A nanobody against a SpoVT/AbrB family transcription regulator

The starting design is a 124-residue nanobody that sits with all three CDR loops against a SpoVT/AbrB family transcription regulator, or possibly one domain of it. Every structure and binding effect described here comes from computation, and none from laboratory measurement.

Target sequence: MEESNMAEEVLLRFHAKISSGGRITLPETSRKYLKLKNGDFVKIRVKKVKFDESKLTIRRISEAVVYGKVASRGQITIPKHIMQALGLREGDIVEVDLLEFSYAPS

Starting nanobody: QVQLQESGGGLVQAGGSLRLSCATSTHLSLLLYMAWFRQAPGKEREFVAVLSVVFGATDYANSVKNRFTISRDNAKNTVYLQMNSLKPEDTAVYYCAASLDNTDYANSNEYGNWGQGTQVTVSS

Predicted structure:
């Protein structure tokens, strides 16, 4: 028995358009399911993708891990240096993996 | 888990129209594809239409091109199939399906999330 790949578990995967300030929104249904609220912490993987119109598939170009704090209405900020490293800008669609989360102390 | 619920099926005369709906239990941004398949008695389930939910691209089976249109309403987490110029050979149970990742979108075996189906019957 060999261990072929130690891929980190993805709790959920979604696509989001980057809004002003490098923000993406965790979908409301997902926040309700996971009981995530303003102030909680997340570890996400942000992926630059390109769409292949011939096969209707996405091609994953590059990625980075972001540790973020959930803001009002489920917004998470992608740091400027990550935006620059991946070549992302406002209006781009990214694929996001939620890898971990934790509730803020009360 | 993604739960899918079709509605809008029924009996219609040839040349008529119907709009099918597929409501999802989750936000559409979690889905890469929403597709419609159909199965007539004694036949295999066949591809009808697909929407790349995030990117908006579509594809259709040749038999339904220019007659059927797939669309969505993000606020309602719902995908639609508008069926115009219906023919008796369109009679089938119509299923919606969803996939969260890349797949051969026309291959029903590659979808893990299905609705229960809605009957469409087109009389001559």
């Amino acid at each position: 028995m060999e261990e072929s790949n130690m891929a980190e578990e993805v709790l959920l995967r979604f696509h989001a358009k980057i809004s002003s300030g490098g923000r993406i929104t965790l979908p409301e249904t997902s926040r309700k399911y996971l009981k995530l609220k303003n102030g909680d912490f997340v570890k996400i993987r942000v992926k630059k993708v390109k769409f292949d119109e011939s096969k209707l598939t996405i091609r994953r170009i590059s990625e980075a891990v972001v540790y973020g704090k959930v803001a009002s209405r489920g917004q998470i900020t992608i740091p400027k240096h990550i935006m620059q490293a991946l070549g992302l800008r406002e209006g781009d669609i990214v694929e996001v993996d939620l890898l971990e989360f934790s509730y803020a102390p009360s | 888990q993604v739960q899918l619920q079709e509605s809008g099926g029924g009996l219609v005369q040839a040349g008529g129209s119907l709009r099918l709906s597929c409501a999802t239990s989750t936000h559409l941004s979690l889905l890469l594809y929403m597709a419609w398949f159909r199965q007539a008695p004694g036949k295999e389930r066949e591809f009808v239409a697909v929407l790349s939910v995030v990117f908006g691209a579509t594809d259709y089976a040749n038999s339904v091109k220019n007659r059927f249109t797939i669309s969505r309403d993000n606020a309602k987490n719902t995908v639609y199939l508008q069926m115009n110029s219906l023919k008796p050979e369109d009679t089938a149970v119509y299923y919606c399906a969803a996939s969260l990742d890349n797949t051969d979108y026309a291959n029903s075996n590659e979808y893990g999330n299905w609705g229960q189906g809605t009957q469409v019957t087109v009389s001559s």

Numbering runs sequentially along each chain and follows no antibody scheme. The site is mostly strand, with some loop and a little helix. CDR1 pairs its backbone with target His15 and reaches across to Pro27 and Thr29. CDR2 covers a largely hydrophobic patch around target Phe51, Ile58 and Ile93. CDR3 lies along target Lys55 to Ile58 and pairs a negative charge with Arg13 and Arg60. Each round applies its swaps to the current lead, the best design so far, and is judged against it.

1. The swap A106R changes a CDR3 alanine that has no steady contact with the target. The variant ranks better and becomes the current lead. Arg106 finds no lasting partner either, and binder Tyr105 loses its contact with target Lys55, so the contacts do not explain the gain.

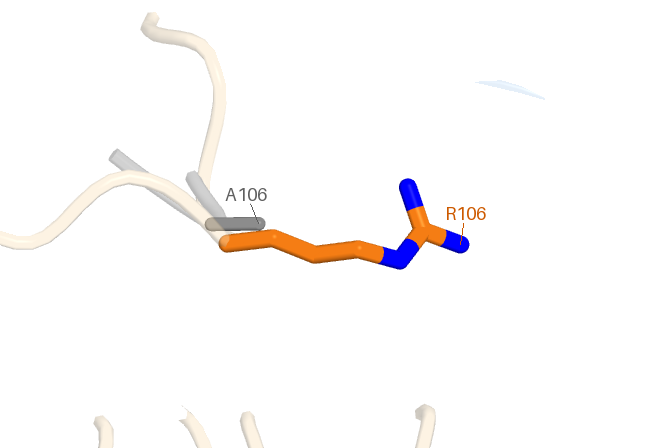
A106R has no target residue near enough to draw; in the close-ups, old side chains are gray, new ones orange and target residues blue. Only one of the repeated predictions is pictured each time, with dashes for its possible hydrogen bonds; the description keeps to bonds found in a majority of the models.

2. L30I and Y33A come together in CDR1, where Leu30 rests against target Phe14 and Pro27, and Tyr33 lies on target Leu56 and hydrogen-bonds to its backbone. The pair is predicted to weaken binding greatly and is dropped. The pose shifts: Ile30 meets target Val10, Leu12 and the Arg13 backbone, while Ala33 holds nothing. Binder His27 leaves target Pro27 and Thr29, and binder Ser29 trades target His15 for Arg13. CDR1 appears to have slipped along the strand, though either swap could be responsible.

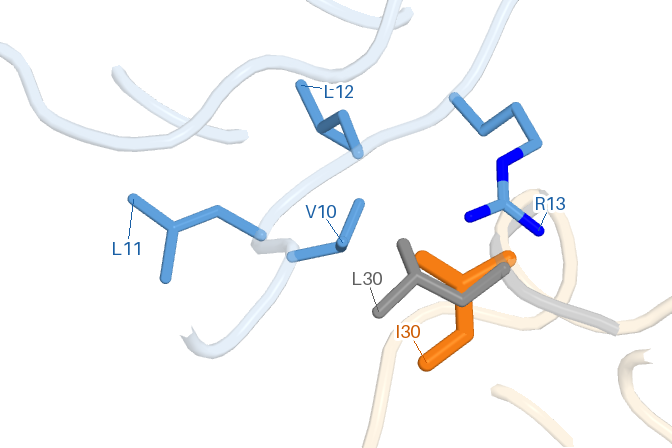
L30I is shown with target Val10, Leu11, Leu12 and Arg13, the old binder superimposed on the new pose.

3. D101Y replaces the CDR3 aspartate that forms salt bridges with target Arg13 and Arg60. This single swap is predicted to destabilize the complex severely, and the lead keeps Asp101. Tyr101 only grazes Arg13, although binder Leu32 gains a contact with target His15. A neutral ring presumably cannot stand in for a carboxylate that serves two positive side chains at once.

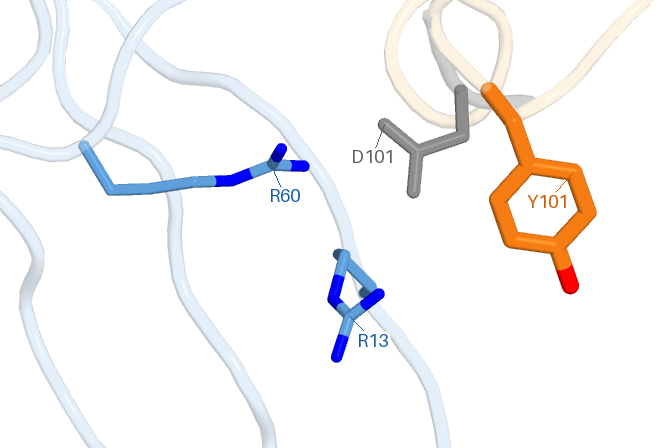
D101Y appears beside target Arg13 and Arg60.

4. T26K and L30Y alter CDR1 at Thr26, which brushes target Thr29, and Leu30, which sits against target Phe14 and Pro27. The result ranks far worse and is set aside. No reliable pose emerges, so there are no new contacts to read. Tyrosine may be too bulky for position 30, but the added lysine could also contribute.

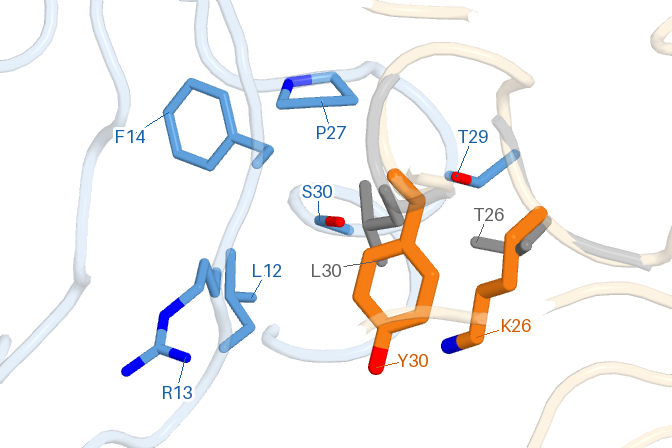
L30Y and T26K are overlaid on the lead's pose near target Leu12, Arg13, Phe14, Pro27, Thr29 and Ser30.

5. F55M changes the CDR2 phenylalanine that nestles among target Phe51, Ile58 and Ile93. On its own it is predicted to diminish binding, so Phe55 stays. Met55 keeps Phe51 but turns toward target Glu53, Leu56 and Thr57, abandoning both isoleucines, and binder Ser52 and Ala57 lose Phe51. A broad, rigid ring probably spans this patch in a way that a flexible chain cannot.

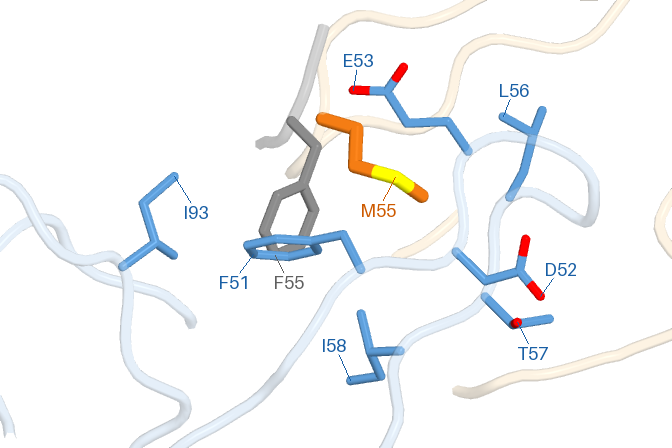
F55M is drawn among target Phe51, Asp52, Glu53, Leu56, Thr57, Ile58 and Ile93.

6. This round combines H27W and S52V. In CDR1, His27 leans on target Pro27 and hydrogen-bonds through its backbone to Thr29; in CDR2, Ser52 touches target Phe51. The combination ranks worse and is not kept. Trp27 bonds to Thr29 and lies against it and target Ser30, while Val52 adds target Leu56. However, binder positions 27 and 30 both lose Pro27, which may cost more than the new contacts return.

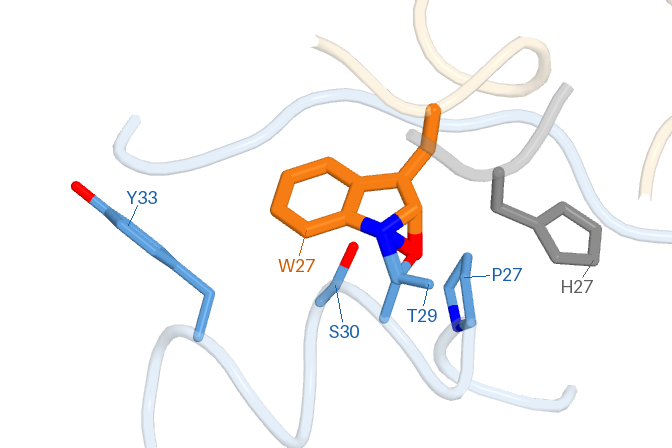
H27W is shown with the target's Pro27, Thr29, Ser30 and Tyr33.

7. S29Q and N102D involve two residues that bond to the target's main chain. Ser29 in CDR1 pairs backbone to backbone with target His15, and Asn102 in CDR3 touches target Thr57 and hydrogen-bonds to the Ile58 backbone. Predicted binding weakens sharply, the model cannot place the nanobody with confidence, and the lead stands. Aspartate lacks the amide donor of asparagine, a plausible liability here, though its effect cannot be separated from that of the longer Gln29.

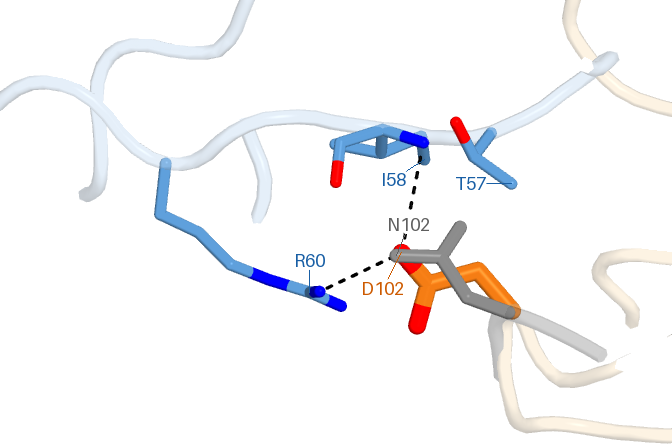
N102D is drawn next to target Thr57, Ile58 and Arg60.

8. L32Y and Y33I change CDR1 neighbors: Leu32 contacts target Ile58, and Tyr33 holds target Leu56 by packing and a hydrogen bond. Together they are predicted to destabilize the complex, and neither is adopted. Tyr32 keeps Ile58, adds target His15 and hydrogen-bonds to Arg60 and Glu95, while Ile33 only skims Leu56 and binder His27 loses its bond to target Thr29. The new polar contacts may not repay the cost of burying polar groups or disturbing the loop.

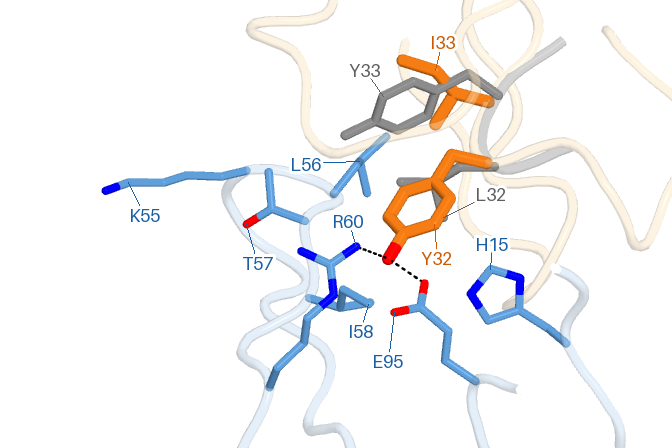
L32Y and Y33I appear with target His15, Lys55, Leu56, Thr57, Ile58, Arg60 and Glu95.

9. L30V and S52A trim Leu30, which lies against target Phe14 and Pro27, and Ser52, which meets target Phe51. The two are predicted to strengthen binding, and both enter the current lead. Val30 makes only light contact with target Leu12, Arg13, Phe14 and Pro27, Ala52 retains Phe51, and binder Phe55 gains target His15. Smaller side chains may let the loops settle, and a methyl group may suit Phe51 better than a hydroxyl, but the credit cannot be divided.

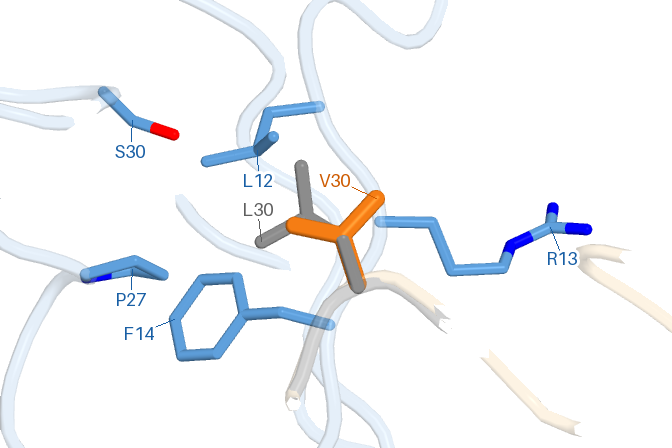
L30V is shown near target Leu12, Arg13, Phe14, Pro27 and Ser30.

10. D101L and Y105E both fall in CDR3, where Asp101 pairs with target Arg13 and Arg60 and Tyr105 rests on target Leu56. The variant ranks far worse, leaving the lead unchanged, and no dependable binding mode is found. Losing the salt bridges may be enough, given round 3, and glutamate is also an unlikely partner for a leucine.

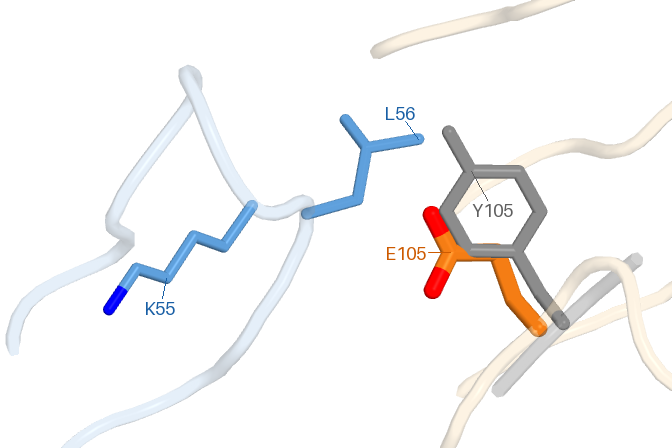
Y105E is drawn beside target Lys55 and Leu56.

11. G112D puts an acid in place of a CDR3 glycine that makes no lasting target contact. Predicted binding is essentially unchanged, and the lead keeps its glycine. Asp112 also stays clear of the target, which probably explains why the charge matters so little.

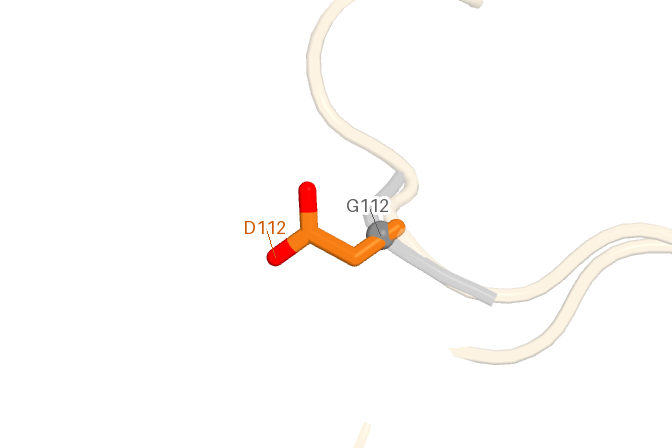
G112D is shown with no target residue within drawing range.

12. F55L comes with D101F. Phe55 now touches target His15, Phe51, Ile58 and Ile93, and Asp101 bridges target Arg13 and Arg60. These swaps are predicted to diminish binding greatly and are discarded. Leu55 reaches only target Phe51 and Glu53, missing the isoleucines as methionine did, and Phe101 merely brushes Arg13. Both positions suffered when changed alone, so both likely contribute.

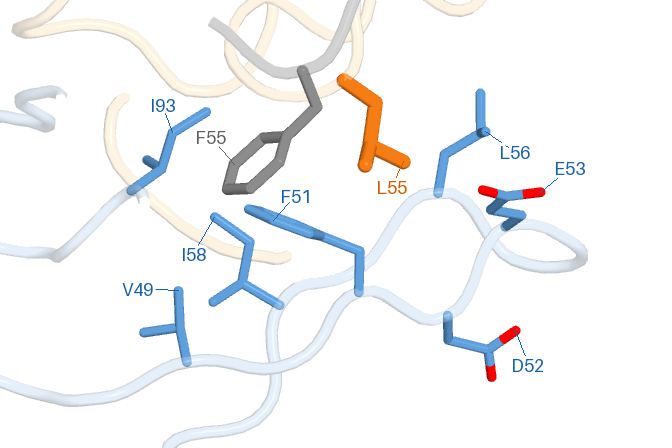
F55L appears among target Val49, Phe51, Asp52, Glu53, Leu56, Ile58 and Ile93.

13. Y33I is paired with V53T. Tyr33 lies against target Leu56 and bonds to its backbone, while Val53 in CDR2 has no steady target contact. The pair is predicted to boost binding and joins the current lead. Ile33 hardly reaches Leu56 and Thr53 stays off the target, but binder Val50 gains Leu56, Phe55 gains target Val49 and Tyr105 regains target Lys55. The benefit may come from these neighbors settling in. The tyrosine's hydrogen bond is evidently dispensable here, and the loss in round 8 may reflect Tyr32 or the different background.

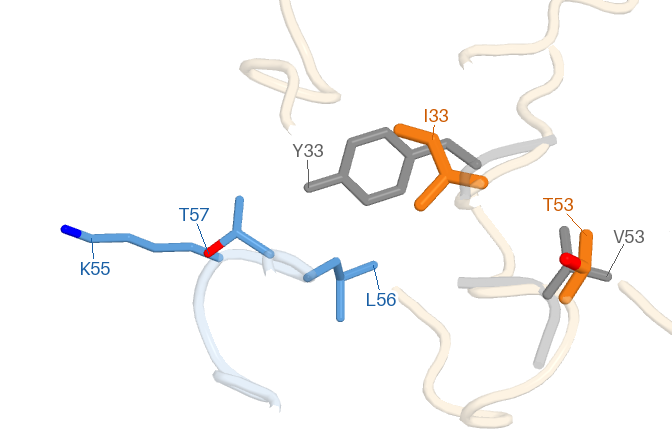
Y33I and V53T are shown with target Lys55, Leu56 and Thr57.

14. T26P and D101V replace Thr26, in glancing contact with target Thr29, and Asp101, the partner of target Arg13 and Arg60. The design ranks worse and is not carried forward. Neither new residue holds the target, and binder His27 loses its backbone bond to Thr29. The missing salt bridges are again a likely cause, although the contacts do not show why the drop is milder than in the earlier rounds that removed them.

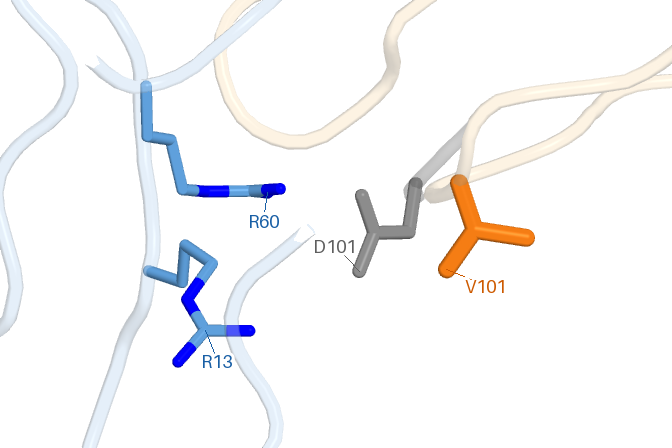
D101V is drawn with target Arg13 and Arg60.

15. A57S and N102V change Ala57 in CDR2, which touches target Phe51, and Asn102, which meets target Thr57 and the Ile58 backbone. A large loss of binding is predicted, so the lead stays as it is. Ser57 preserves the Phe51 contact, but Val102 loses the hydrogen bond and only grazes Thr57. That makes position 102 the likelier cause, though it is not tested alone.

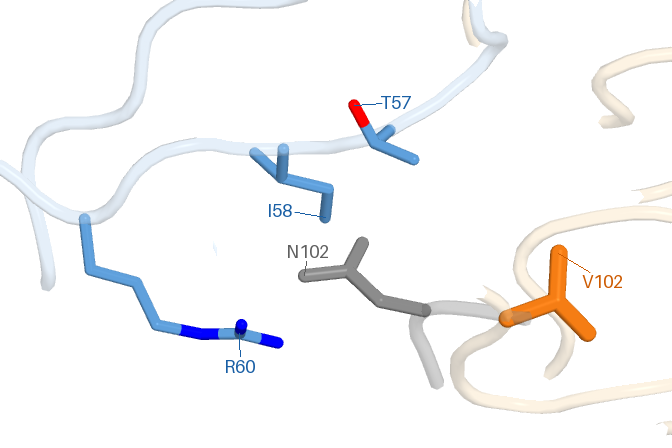
N102V appears next to target Thr57, Ile58 and Arg60.

16. S29N and V50I enlarge Ser29, backbone-paired with target His15, and Val50 in CDR2, which contacts target Leu56. They are predicted to weaken binding and are left behind. Asn29 keeps the pairing and adds a bond to the His15 backbone, and Ile50 still meets Leu56, yet binder Phe55 loses target His15 and Val49. The extra bulk may nudge that ring out of its best position.

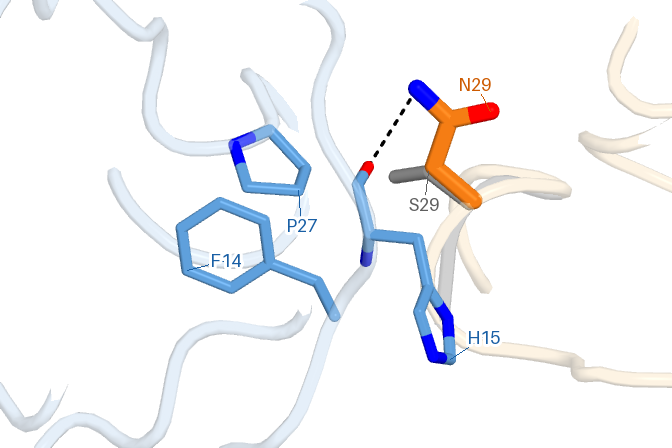
S29N is shown beside target Phe14, His15 and Pro27.

17. V30T and Y105L affect Val30, lightly touching target Leu12, Arg13, Phe14, Pro27 and Ser30, and Tyr105, which lies along target Lys55 and Leu56. The variant ranks far worse, has no trustworthy pose and is dropped. Threonine brings a hydroxyl into fairly nonpolar surroundings, and leucine lacks the flat face of tyrosine; either could be the trouble.

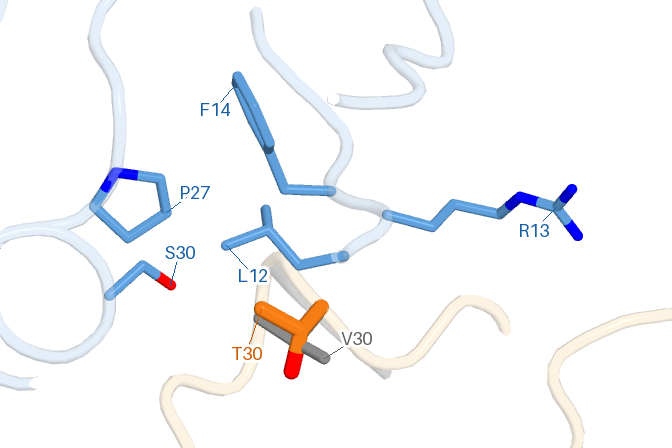
V30T is drawn near target Leu12, Arg13, Phe14, Pro27 and Ser30.

18. N102L and Y105A change the CDR3 residues that follow one stretch of the target, Asn102 at Thr57 and Ile58, and Tyr105 at Lys55 and Leu56. The complex is predicted to be strongly destabilized, and the lead is retained. Leu102 just brushes Thr57 and makes no hydrogen bond, while Ala105 keeps Leu56 but loses Lys55. As with valine, a nonpolar side chain at 102 seems unable to replace the amide, and the missing ring may add to the damage.

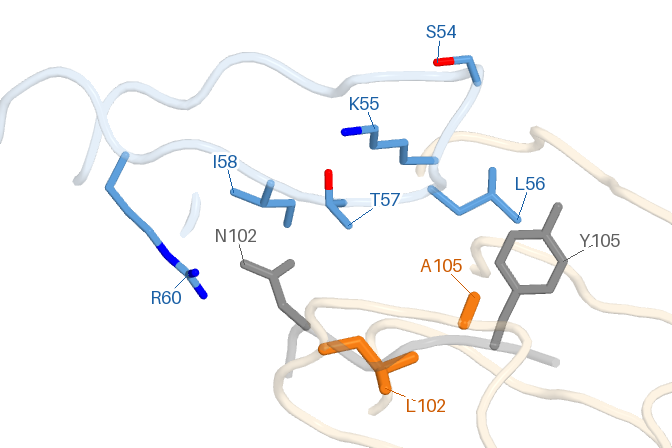
Y105A and N102L appear with target Ser54, Lys55, Leu56, Thr57, Ile58 and Arg60.

19. L32E and Y105N replace Leu32, against target Ile58, and Tyr105, against target Lys55 and Leu56. The design ranks far worse and is not kept, and its placement on the target is too uncertain to interpret. Both swaps put polar groups where hydrocarbon surfaces met, and Glu32 might also be repelled by nearby target Glu95.

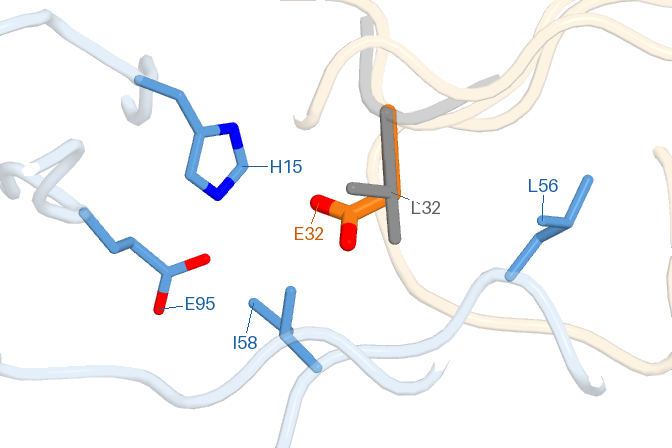
L32E is overlaid on the lead's pose with target His15, Leu56, Ile58 and Glu95.

The best design overall is the lead from round 13, carrying L30V, Y33I, S52A, V53T and A106R. It ranks far better than the start, and its interface is predicted with confidence.

Final nanobody: QVQLQESGGGLVQAGGSLRLSCATSTHLSVLLIMAWFRQAPGKEREFVAVLATVFGATDYANSVKNRFTISRDNAKNTVYLQMNSLKPEDTAVYYCAASLDNTDYRNSNEYGNWGQGTQVTVSS

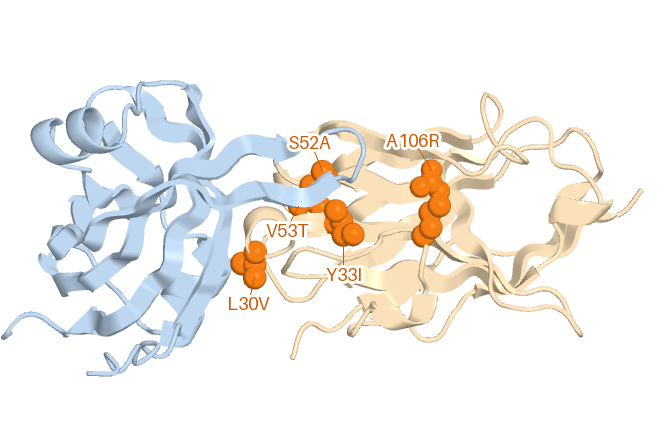
The whole final complex shows the target in pale blue and the binder in pale orange, with side chains that differ from the start as orange spheres.

The predictions favor a binder that offers this target an acid for its arginine pair and an aromatic ring for its hydrophobic patch. Binder Asp101 should face target Arg13 and Arg60, and binder Phe55 should span target His15, Val49, Phe51, Ile58 and Ile93; single swaps support both. Binder Asn102, bonded to the target Ile58 backbone, and Tyr105, along target Lys55 and Leu56, also look important, though they were only ever changed alongside other residues.

Around these, the predictions favor modest side chains. Binder His27 and Ser29 hold CDR1 to target Pro27, Thr29 and His15. Nonpolar binder residues complete the surface: Leu32 against target Ile58, Val50 against Leu56, Ala52 and Ala57 against Phe51, and Val54 against His15 and Ile93. The favorable swaps all lie at lightly engaged or noncontacting positions, or trim a side chain. The things to avoid are removing the charge at 101, the amide at 102 or the rings at 55 and 105, and probably adding bulk or polarity at 30 and 32. Extra hydrogen bonds are no guarantee of better predicted binding when existing contacts are lost along the way.